Engineer: The surface this nanobody covers is a patch of strands and neighboring loops on a bacterial cyclophilin-like domain-containing protein.

Target: MKDIILHIGDRKIPAVLNDTVAAKDFETRLPFHTAGYDSGIDYCCTAKEGKSDPNERQAGWKNGDINLAGGWFALLYAGEEGSKAYEDLMIIGRLEDVNDLKGLPKAIEITVTAAD

Starting binder: QWQLVESGGGLVQAGGSLRLSCTASGFTGSIVLAGWYRQTAGNEREWVAFIASNGKTDYADSVKGRFTISRDNAKNTVYLQMNSLKPEDTAVYYCATIPSVENAKWSWGQGTPVTVSS

Predicted starting complex, target first:
């Protein structure tokens, strides 16, 4: 597992990458820069897919999960109760505290760095 | 090198309609995320609508049911159809996009003014 920081404006938001193939591949892409918007259930930002293991894909999320699939880098902050309808997620990590996203603007830019 | 060019603004009576267009001129890639903001003098830009490359849309509560965002990917163009216009819709409207490029960031147009008279 790898500690990372999401830089959004002046905020430094801690998160952790898991040990999936996609998370390890994403680690090689740091520093990672992207932009996106608040959909009401996540901040969905653009991202090319990298290497992944199809056996690690899942249906549904827990709020706080970070998804990297389908051309999106997504900070999932809501909607976990109905999330099983989304069957092809690649969860690569988690926010330490999902409440760190509160008060962010509708449109954001993110820089992701290693925590060191 | 490339730029966002808005058009379609103008003066319209309350209850009328306008269609705004935004074209990524000189861009050869694709637009991943596009939207519209608006701004009145002395205030920060207010979000109006977004459309993603998969066609999913989202709207500010103040415009739901009256405004429709759409896109033509072949032309790299985004539209905002504004119906049932109200004086409070008076603003400069800005196109905002995220193109499919390395190190993506929001790109903004120069704005197109809309005036809704009562």
């Amino acid at each position: 597992m790898k500690d990372i920081i999401l830089h959004i404006g002046d905020r430094k938001i801690p998160a952790v990458l898991n040990d999936t193939v996609a998370a390890k591949d994403f680690e090689t892409r740091l520093p990672f820069h992207t932009a996106g918007y608040d959909s009401g259930i996540d901040y969905c930002c653009t991202a090319k897919e990298g290497k992944s293991d199809p056996n690690e894909r899942q249906a549904g999320w827990k709020n706080g999960d970070i998804n990297l699939a389908g051309g999106w880098f997504a900070l999932l902050y809501a909607g976990e109760e109905g999330s099983k309808a989304y069957e092809d997620l690649m969860i690569i990590g988690r926010l330490e505290d999902v409440n760190d996203l509160k008060g962010l603007p509708k449109a954001i830019e993110i820089t992701v760095t290693a925590a060191d | 090198q490339w730029q966002l060019v808005e058009s379609g603004g103008g003066l319209v009576q309350a209850g009328g309609s306008l269609r705004l267009s935004c074209t990524a001129s000189g861009f050869t890639g694709s637009i991943v995320l596009a939207g519209w903001y608006r701004q009145t003098a002395g205030n920060e830009r207010e979000w109006v609508a977004f459309i993603a490359s998969n066609g999913k849309t989202d709207y500010a509560d103040s415009v739901k049911g009256r405004f429709t965002i759409s896109r033509d990917n072949a032309k790299n163009t985004v539209y905002l159809q504004m119906n049932s216009l109200k004086p409070e819709d008076t603003a400069v409207y800005y196109c905002a996009t995220i193109p499919s490029v390395e190190n993506a960031k929001w790109s903004w147009g120069q704005g197109t003014p809309v005036t809704v008279s009562s």

Analyst: Numbering is sequential along each chain, not by antibody convention. All structures and outcomes are computed, and none is confirmed by experiment.

Engineer: Binder Ile98, in CDR3, rests against target Ala35 and Thr46. Does I98L weaken the interaction?

Analyst: No, the predicted interaction is essentially unaffected. Leucine, similarly sized and nonpolar, meets the same residues. The parent sequence, our best so far, changes only on improvement, so Ile98 stays.

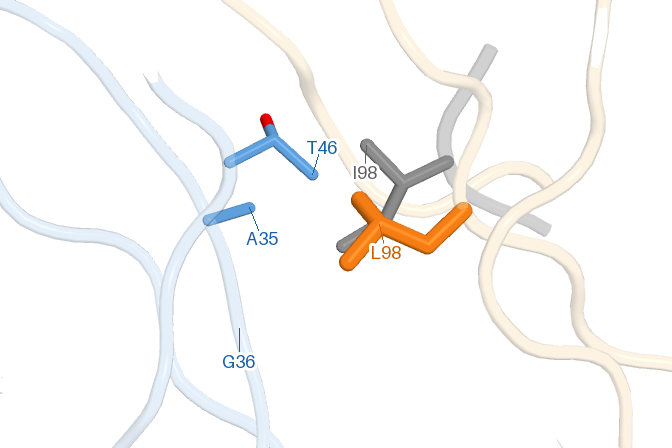
I98L beside target Ala35 and Thr46, with the old side chain gray, the new one orange and target residues blue. Dashes in these pictures mark polar contacts in a single prediction; a bond that most other predictions lack is treated as absent in the text.

Engineer: In CDR1, Ser30 has no steady contact, while Val32 meets target Thr46 and Trp72. Val101 in CDR3 also lacks a partner. Does S30T+V32L+V101E help or hurt?

Analyst: It hurts predicted binding. Leu32 keeps Thr46 but loses Trp72, and the other two gain nothing. No single swap can be blamed.

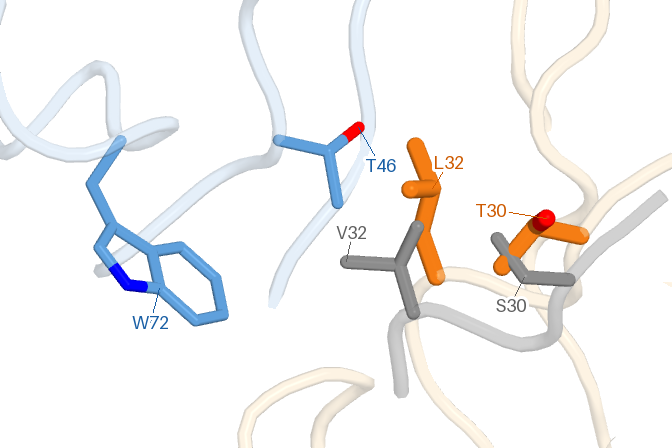
V32L and S30T with target Thr46 and Trp72.

Engineer: Ala104 in CDR3 grazes target His33, Thr34, Ala35 and Thr46. Will A104L let the binder engage more strongly?

Analyst: No, less strongly in the prediction. Leucine settles against Thr34, but binder Asp58 loses its salt bridge to target Lys106, and binder Asn103 leaves His33. The added bulk may shift the binder.

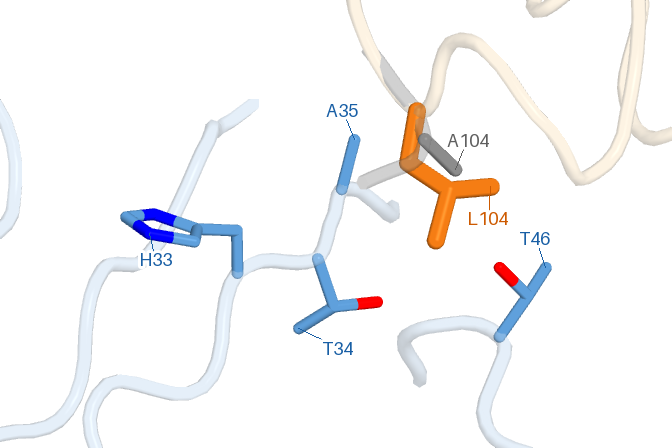
A104L with target His33, Thr34, Ala35 and Thr46.

Engineer: Would V32Y, replacing the valine against target Thr46 and Trp72, likely compromise the hold?

Analyst: Unlikely; the modelled hold stays about the same. Tyrosine keeps both partners and hydrogen-bonds to the backbone of target Cys44. CDR3 contacts also rearrange, perhaps offsetting that bond. Val32 stays.

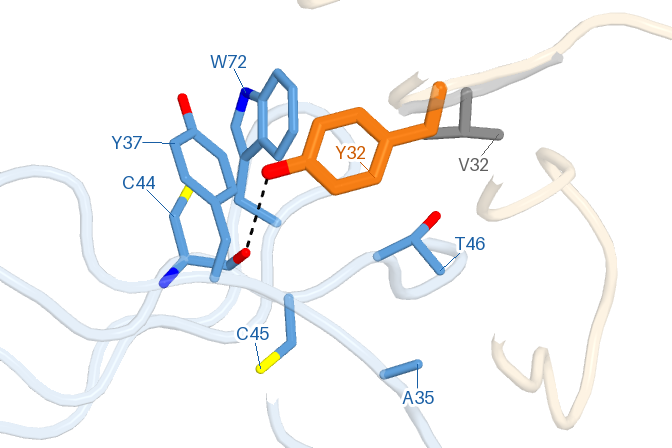
V32Y with target Cys44, Thr46 and Trp72.

Engineer: What happens with I98D, where isoleucine touches target Ala35 and Thr46?

Analyst: Predicted binding deteriorates sharply, and the binder cannot be placed reliably. Burying a charge where a nonpolar side chain sat is probably costly.

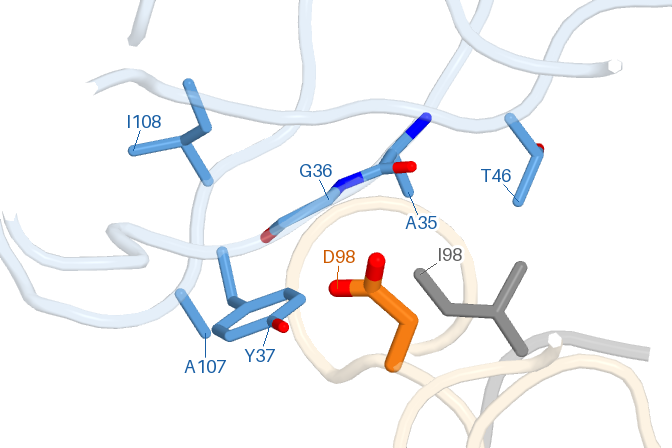
I98D laid onto the parent's pose, near target Ala35, Gly36 and Thr46.

Engineer: Trp106 in CDR3 lies against target Gly36 and Ala107 and hydrogen-bonds to the backbones of Gly36 and Ile108. Its own backbone bonds to target Glu109. Does W106E weaken the interaction?

Analyst: Yes, the predicted interaction is far weaker, with no dependable pose. Glutamate presumably cannot replace the broad ring lying along these strands.

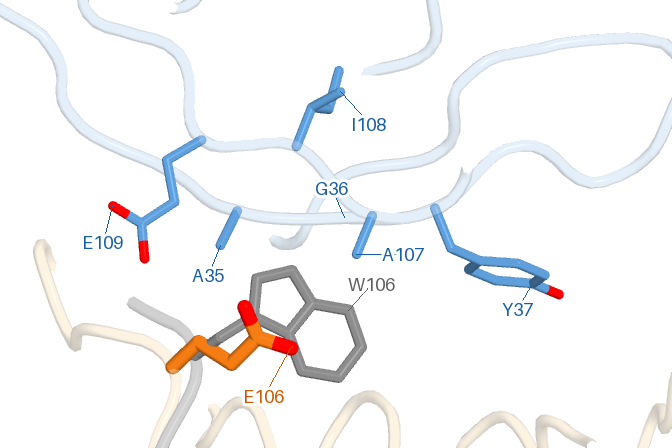
W106E laid onto the parent's pose, near target Gly36, Ala107, Ile108 and Glu109.

Engineer: Ala52 in CDR2 touches target Trp72, and Lys105 in CDR3 touches target Glu109. Changing both along with that tryptophan, does A52R+K105Y+W106V help or hurt?

Analyst: It is predicted to hurt. Arg52 reaches target Tyr37 and Ser39, and Tyr105 hydrogen-bonds to target His33. Val106 keeps the backbone bond to Glu109 but loses the tryptophan's other partners, which may outweigh those gains.

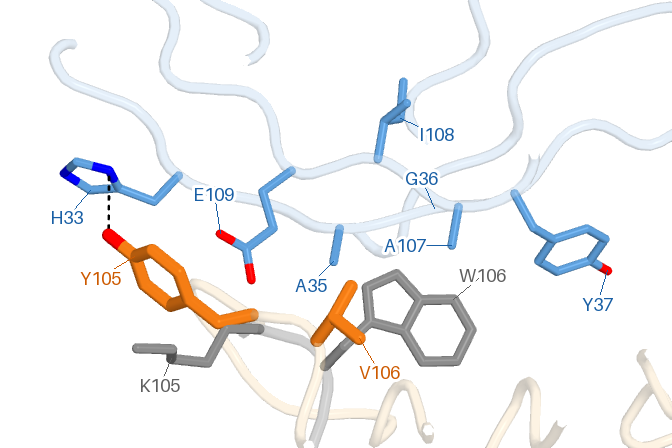
W106V and K105Y with target His33, Gly36 and Glu109.

Engineer: Phe50 in CDR2 meets target Tyr37 and Lys106. In CDR3, Ile98 meets target Ala35 and Thr46, and Asn103 meets target His33. Will F50V+I98L+N103Y engage more strongly?

Analyst: No, computed binding is weaker. Val50 loses Lys106, Leu98 loses Thr46 and Tyr103 finds no steady partner, although binder Glu102 gains a salt bridge to target Lys48. Since I98L alone is neutral, suspicion falls on the other swaps or the combination.

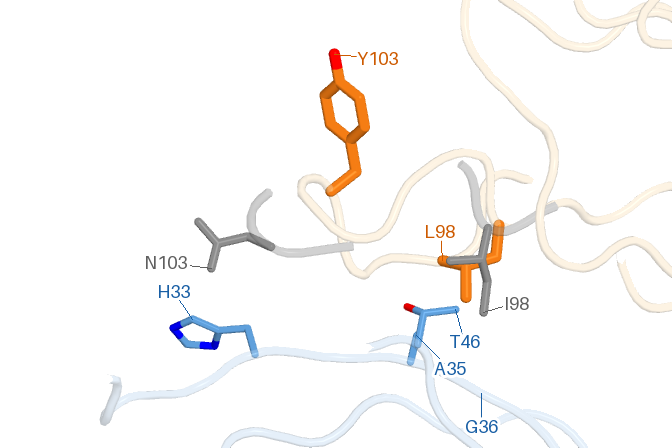
I98L and N103Y with target His33, Ala35 and Thr46.

Engineer: Would S30R+V32L+I98V compromise the hold? It replaces the unengaged Ser30 and the two binder residues spanning target Ala35, Thr46 and Trp72.

Analyst: Unlikely; the hold is predicted to tighten, and this becomes the parent sequence. Arg30 has no steady contact, Leu32 keeps Thr46 and Val98 keeps Ala35. Binder Leu33 now reaches Thr46 and Trp72, suggesting the loops settle differently. V32L also appears in a losing variant, so its context seems to matter.

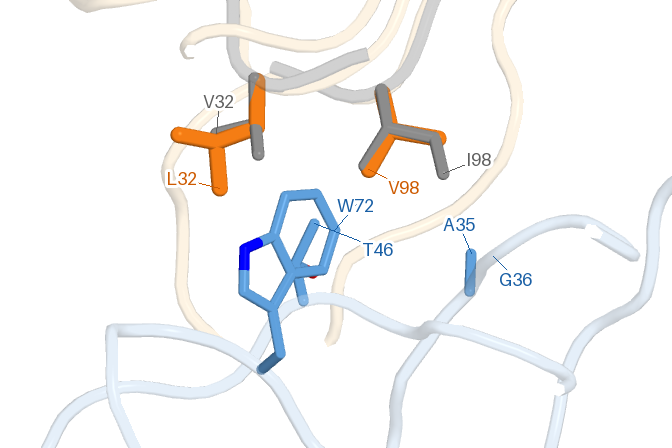
I98V and V32L with target Ala35, Thr46 and Trp72.

Engineer: Here Lys56 in CDR2 brushes target Ser39, binder Glu102 pairs with target Lys48, and binder Asn103 touches target His33. What happens with K56R+E102H+N103H?

Analyst: Expected binding falls steeply, leaving no trustworthy pose. Removing the negative charge opposite Lys48 may contribute, though this variant doesn't isolate it.

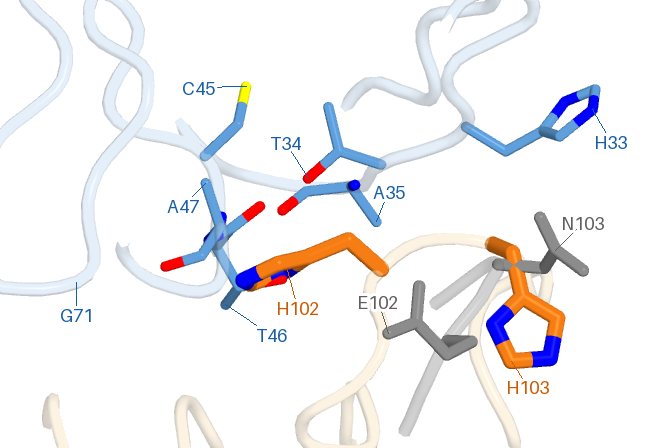
E102H and N103H laid onto the parent's pose, near target His33, Thr46 and Ala47.

Engineer: In CDR3, Val101 is unengaged, Glu102 has that salt bridge, and Ala104 skims the target around Thr34. Does V101Y+E102D+A104P weaken the interaction?

Analyst: No, the modelled interaction is about level, so the parent sequence stands. Tyr101 covers target Thr46, Ala47 and Lys48, and Pro104 meets target His33 and Thr34. The shorter Asp102 scarcely reaches Lys48, so gains and losses may cancel.

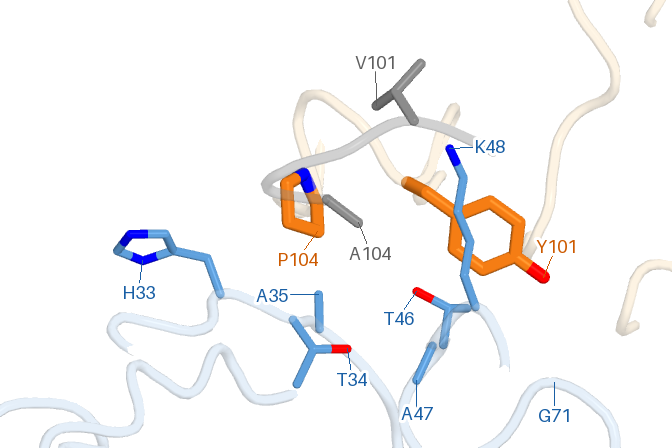
A104P and V101Y with target His33, Thr34, Thr46 and Lys48.

Engineer: Binder Leu32, Glu102 and Lys105 contact target Thr46, Lys48 and Glu109, respectively. Does L32G+E102Y+K105Q help or hurt?

Analyst: It hurts badly in the prediction, and no reliable placement emerges. Losing a nonpolar contact and two complementary charges together is plausibly too much.

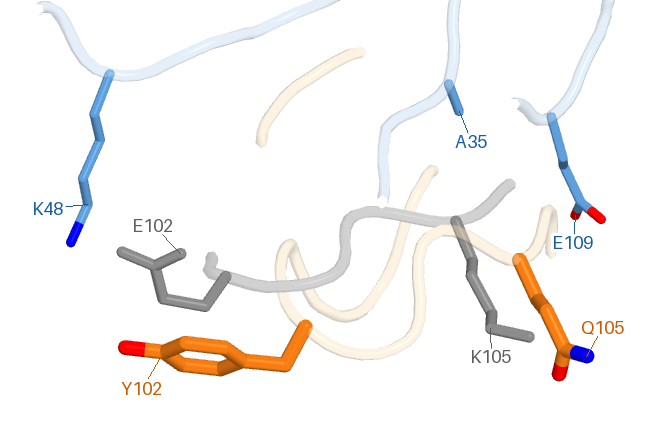
E102Y and K105Q with target Ala35, Lys48 and Glu109.

Engineer: Will K56T+N103T+W106Q engage more strongly? The old residues brush target Ser39, touch target His33 and bridge target Gly36 and Ile108, respectively.

Analyst: No, predicted engagement is far weaker and the pose uncertain. Given W106E, losing the tryptophan is the likeliest cause, though the other swaps may contribute.

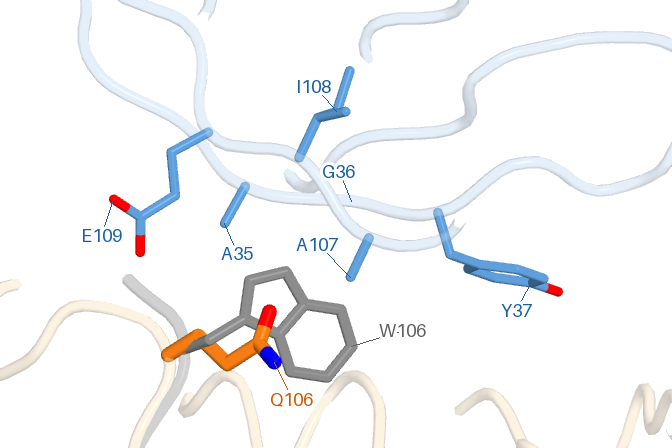
W106Q laid onto the parent's pose, near target Gly36, Ala107 and Ile108.

Engineer: Leu33 in CDR1 touches target Gly36, Tyr37, Thr46 and Trp72. Binder Phe50 meets target Tyr37 and Lys106, while binder Val101 remains free. Would L33V+F50H+V101Y compromise the hold?

Analyst: Unlikely; the computed hold tightens, giving a new parent sequence. Val33 retains Tyr37 and Trp72, His50 keeps phenylalanine's partners, and Tyr101 spreads over target Thr46, Ala47 and Lys48. Binder Asp58 trades its Lys106 salt bridge for a hydrogen bond to target Tyr37, which binder Trp106 now touches too. The added ring may pay off with Glu102 intact, but the swaps share the credit.

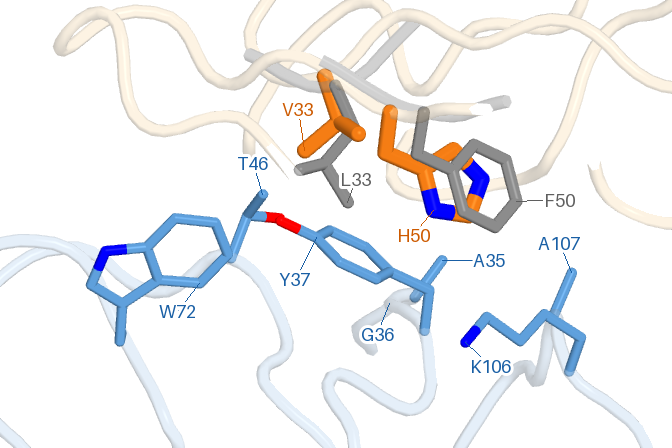
L33V and F50H with target Tyr37, Trp72 and Lys106.

Engineer: Thr57 in CDR2 makes no lasting target contact. What happens with T57I?

Analyst: Predicted binding improves, and the swap joins the parent sequence. Isoleucine has no steady partner either, so contacts don't explain the gain.

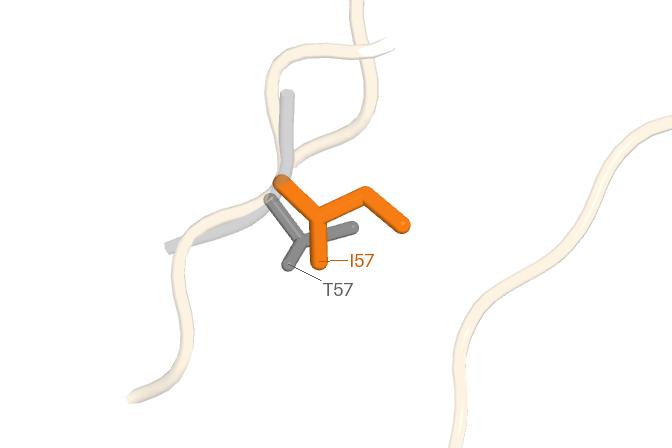
T57I, with no target residue close enough to draw.

Engineer: Ala34 in CDR1 and Ser100 in CDR3 lack steady partners, while binder Val98 touches target Ala35. Does A34T+V98L+S100N weaken the interaction?

Analyst: Yes, it weakens in the prediction. Binder Thr34 stays unengaged, Leu98 adds target Gly36, and Asn100 hydrogen-bonds to target Thr46. However, binder Val33 and Ala52 both lose target Trp72, which may cost more than the additions supply.

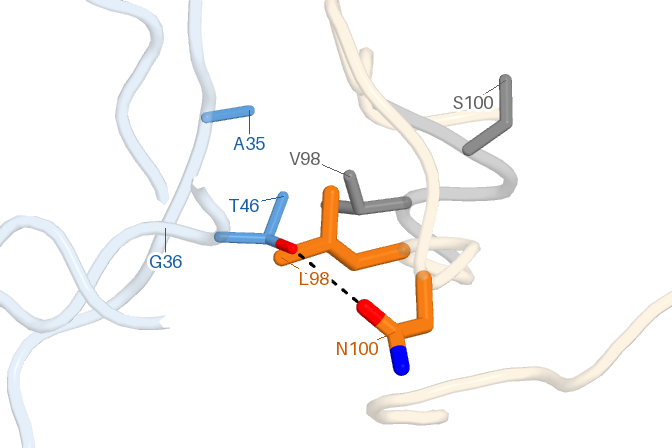
V98L and S100N with target Ala35, Gly36 and Thr46.

Engineer: Which design is best overall?

Analyst: The one carrying S30R+V32L+L33V+F50H+T57I+I98V+V101Y. It is predicted to bind far better than the start, with a confidently modelled interface.

Final binder: QWQLVESGGGLVQAGGSLRLSCTASGFTGRILVAGWYRQTAGNEREWVAHIASNGKIDYADSVKGRFTISRDNAKNTVYLQMNSLKPEDTAVYYCATVPSYENAKWSWGQGTPVTVSS

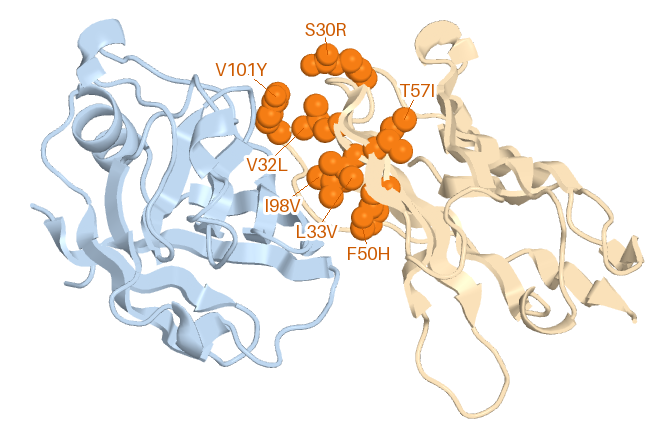
The final complex, with the target pale blue, the binder pale orange and side chains that differ from the start as orange spheres.

Engineer: What does this target want from a binder?

Analyst: The predictions favor binder Trp106 lying along the strands at target Gly36 and Ala107, and a modest nonpolar side chain at binder position 98 against target Ala35. They also favor designs pairing binder Tyr101 and Glu102 around target Lys48, with binder Lys105 beside target Glu109.

Outside CDR3, the best design covers target Thr46, Tyr37 and Trp72 with nonpolar Leu32, Val33 and Ala52. The rings of binder His50 and framework Tyr37 and Trp47 meet target Lys106. Binder Ile57 is favored without steady contact.

The predictions disfavor replacing Trp106, putting aspartate at binder position 98 or leucine at 104, and combinations that remove the charge of Glu102. New hydrogen bonds don't ensure a predicted gain, particularly when existing packing is lost.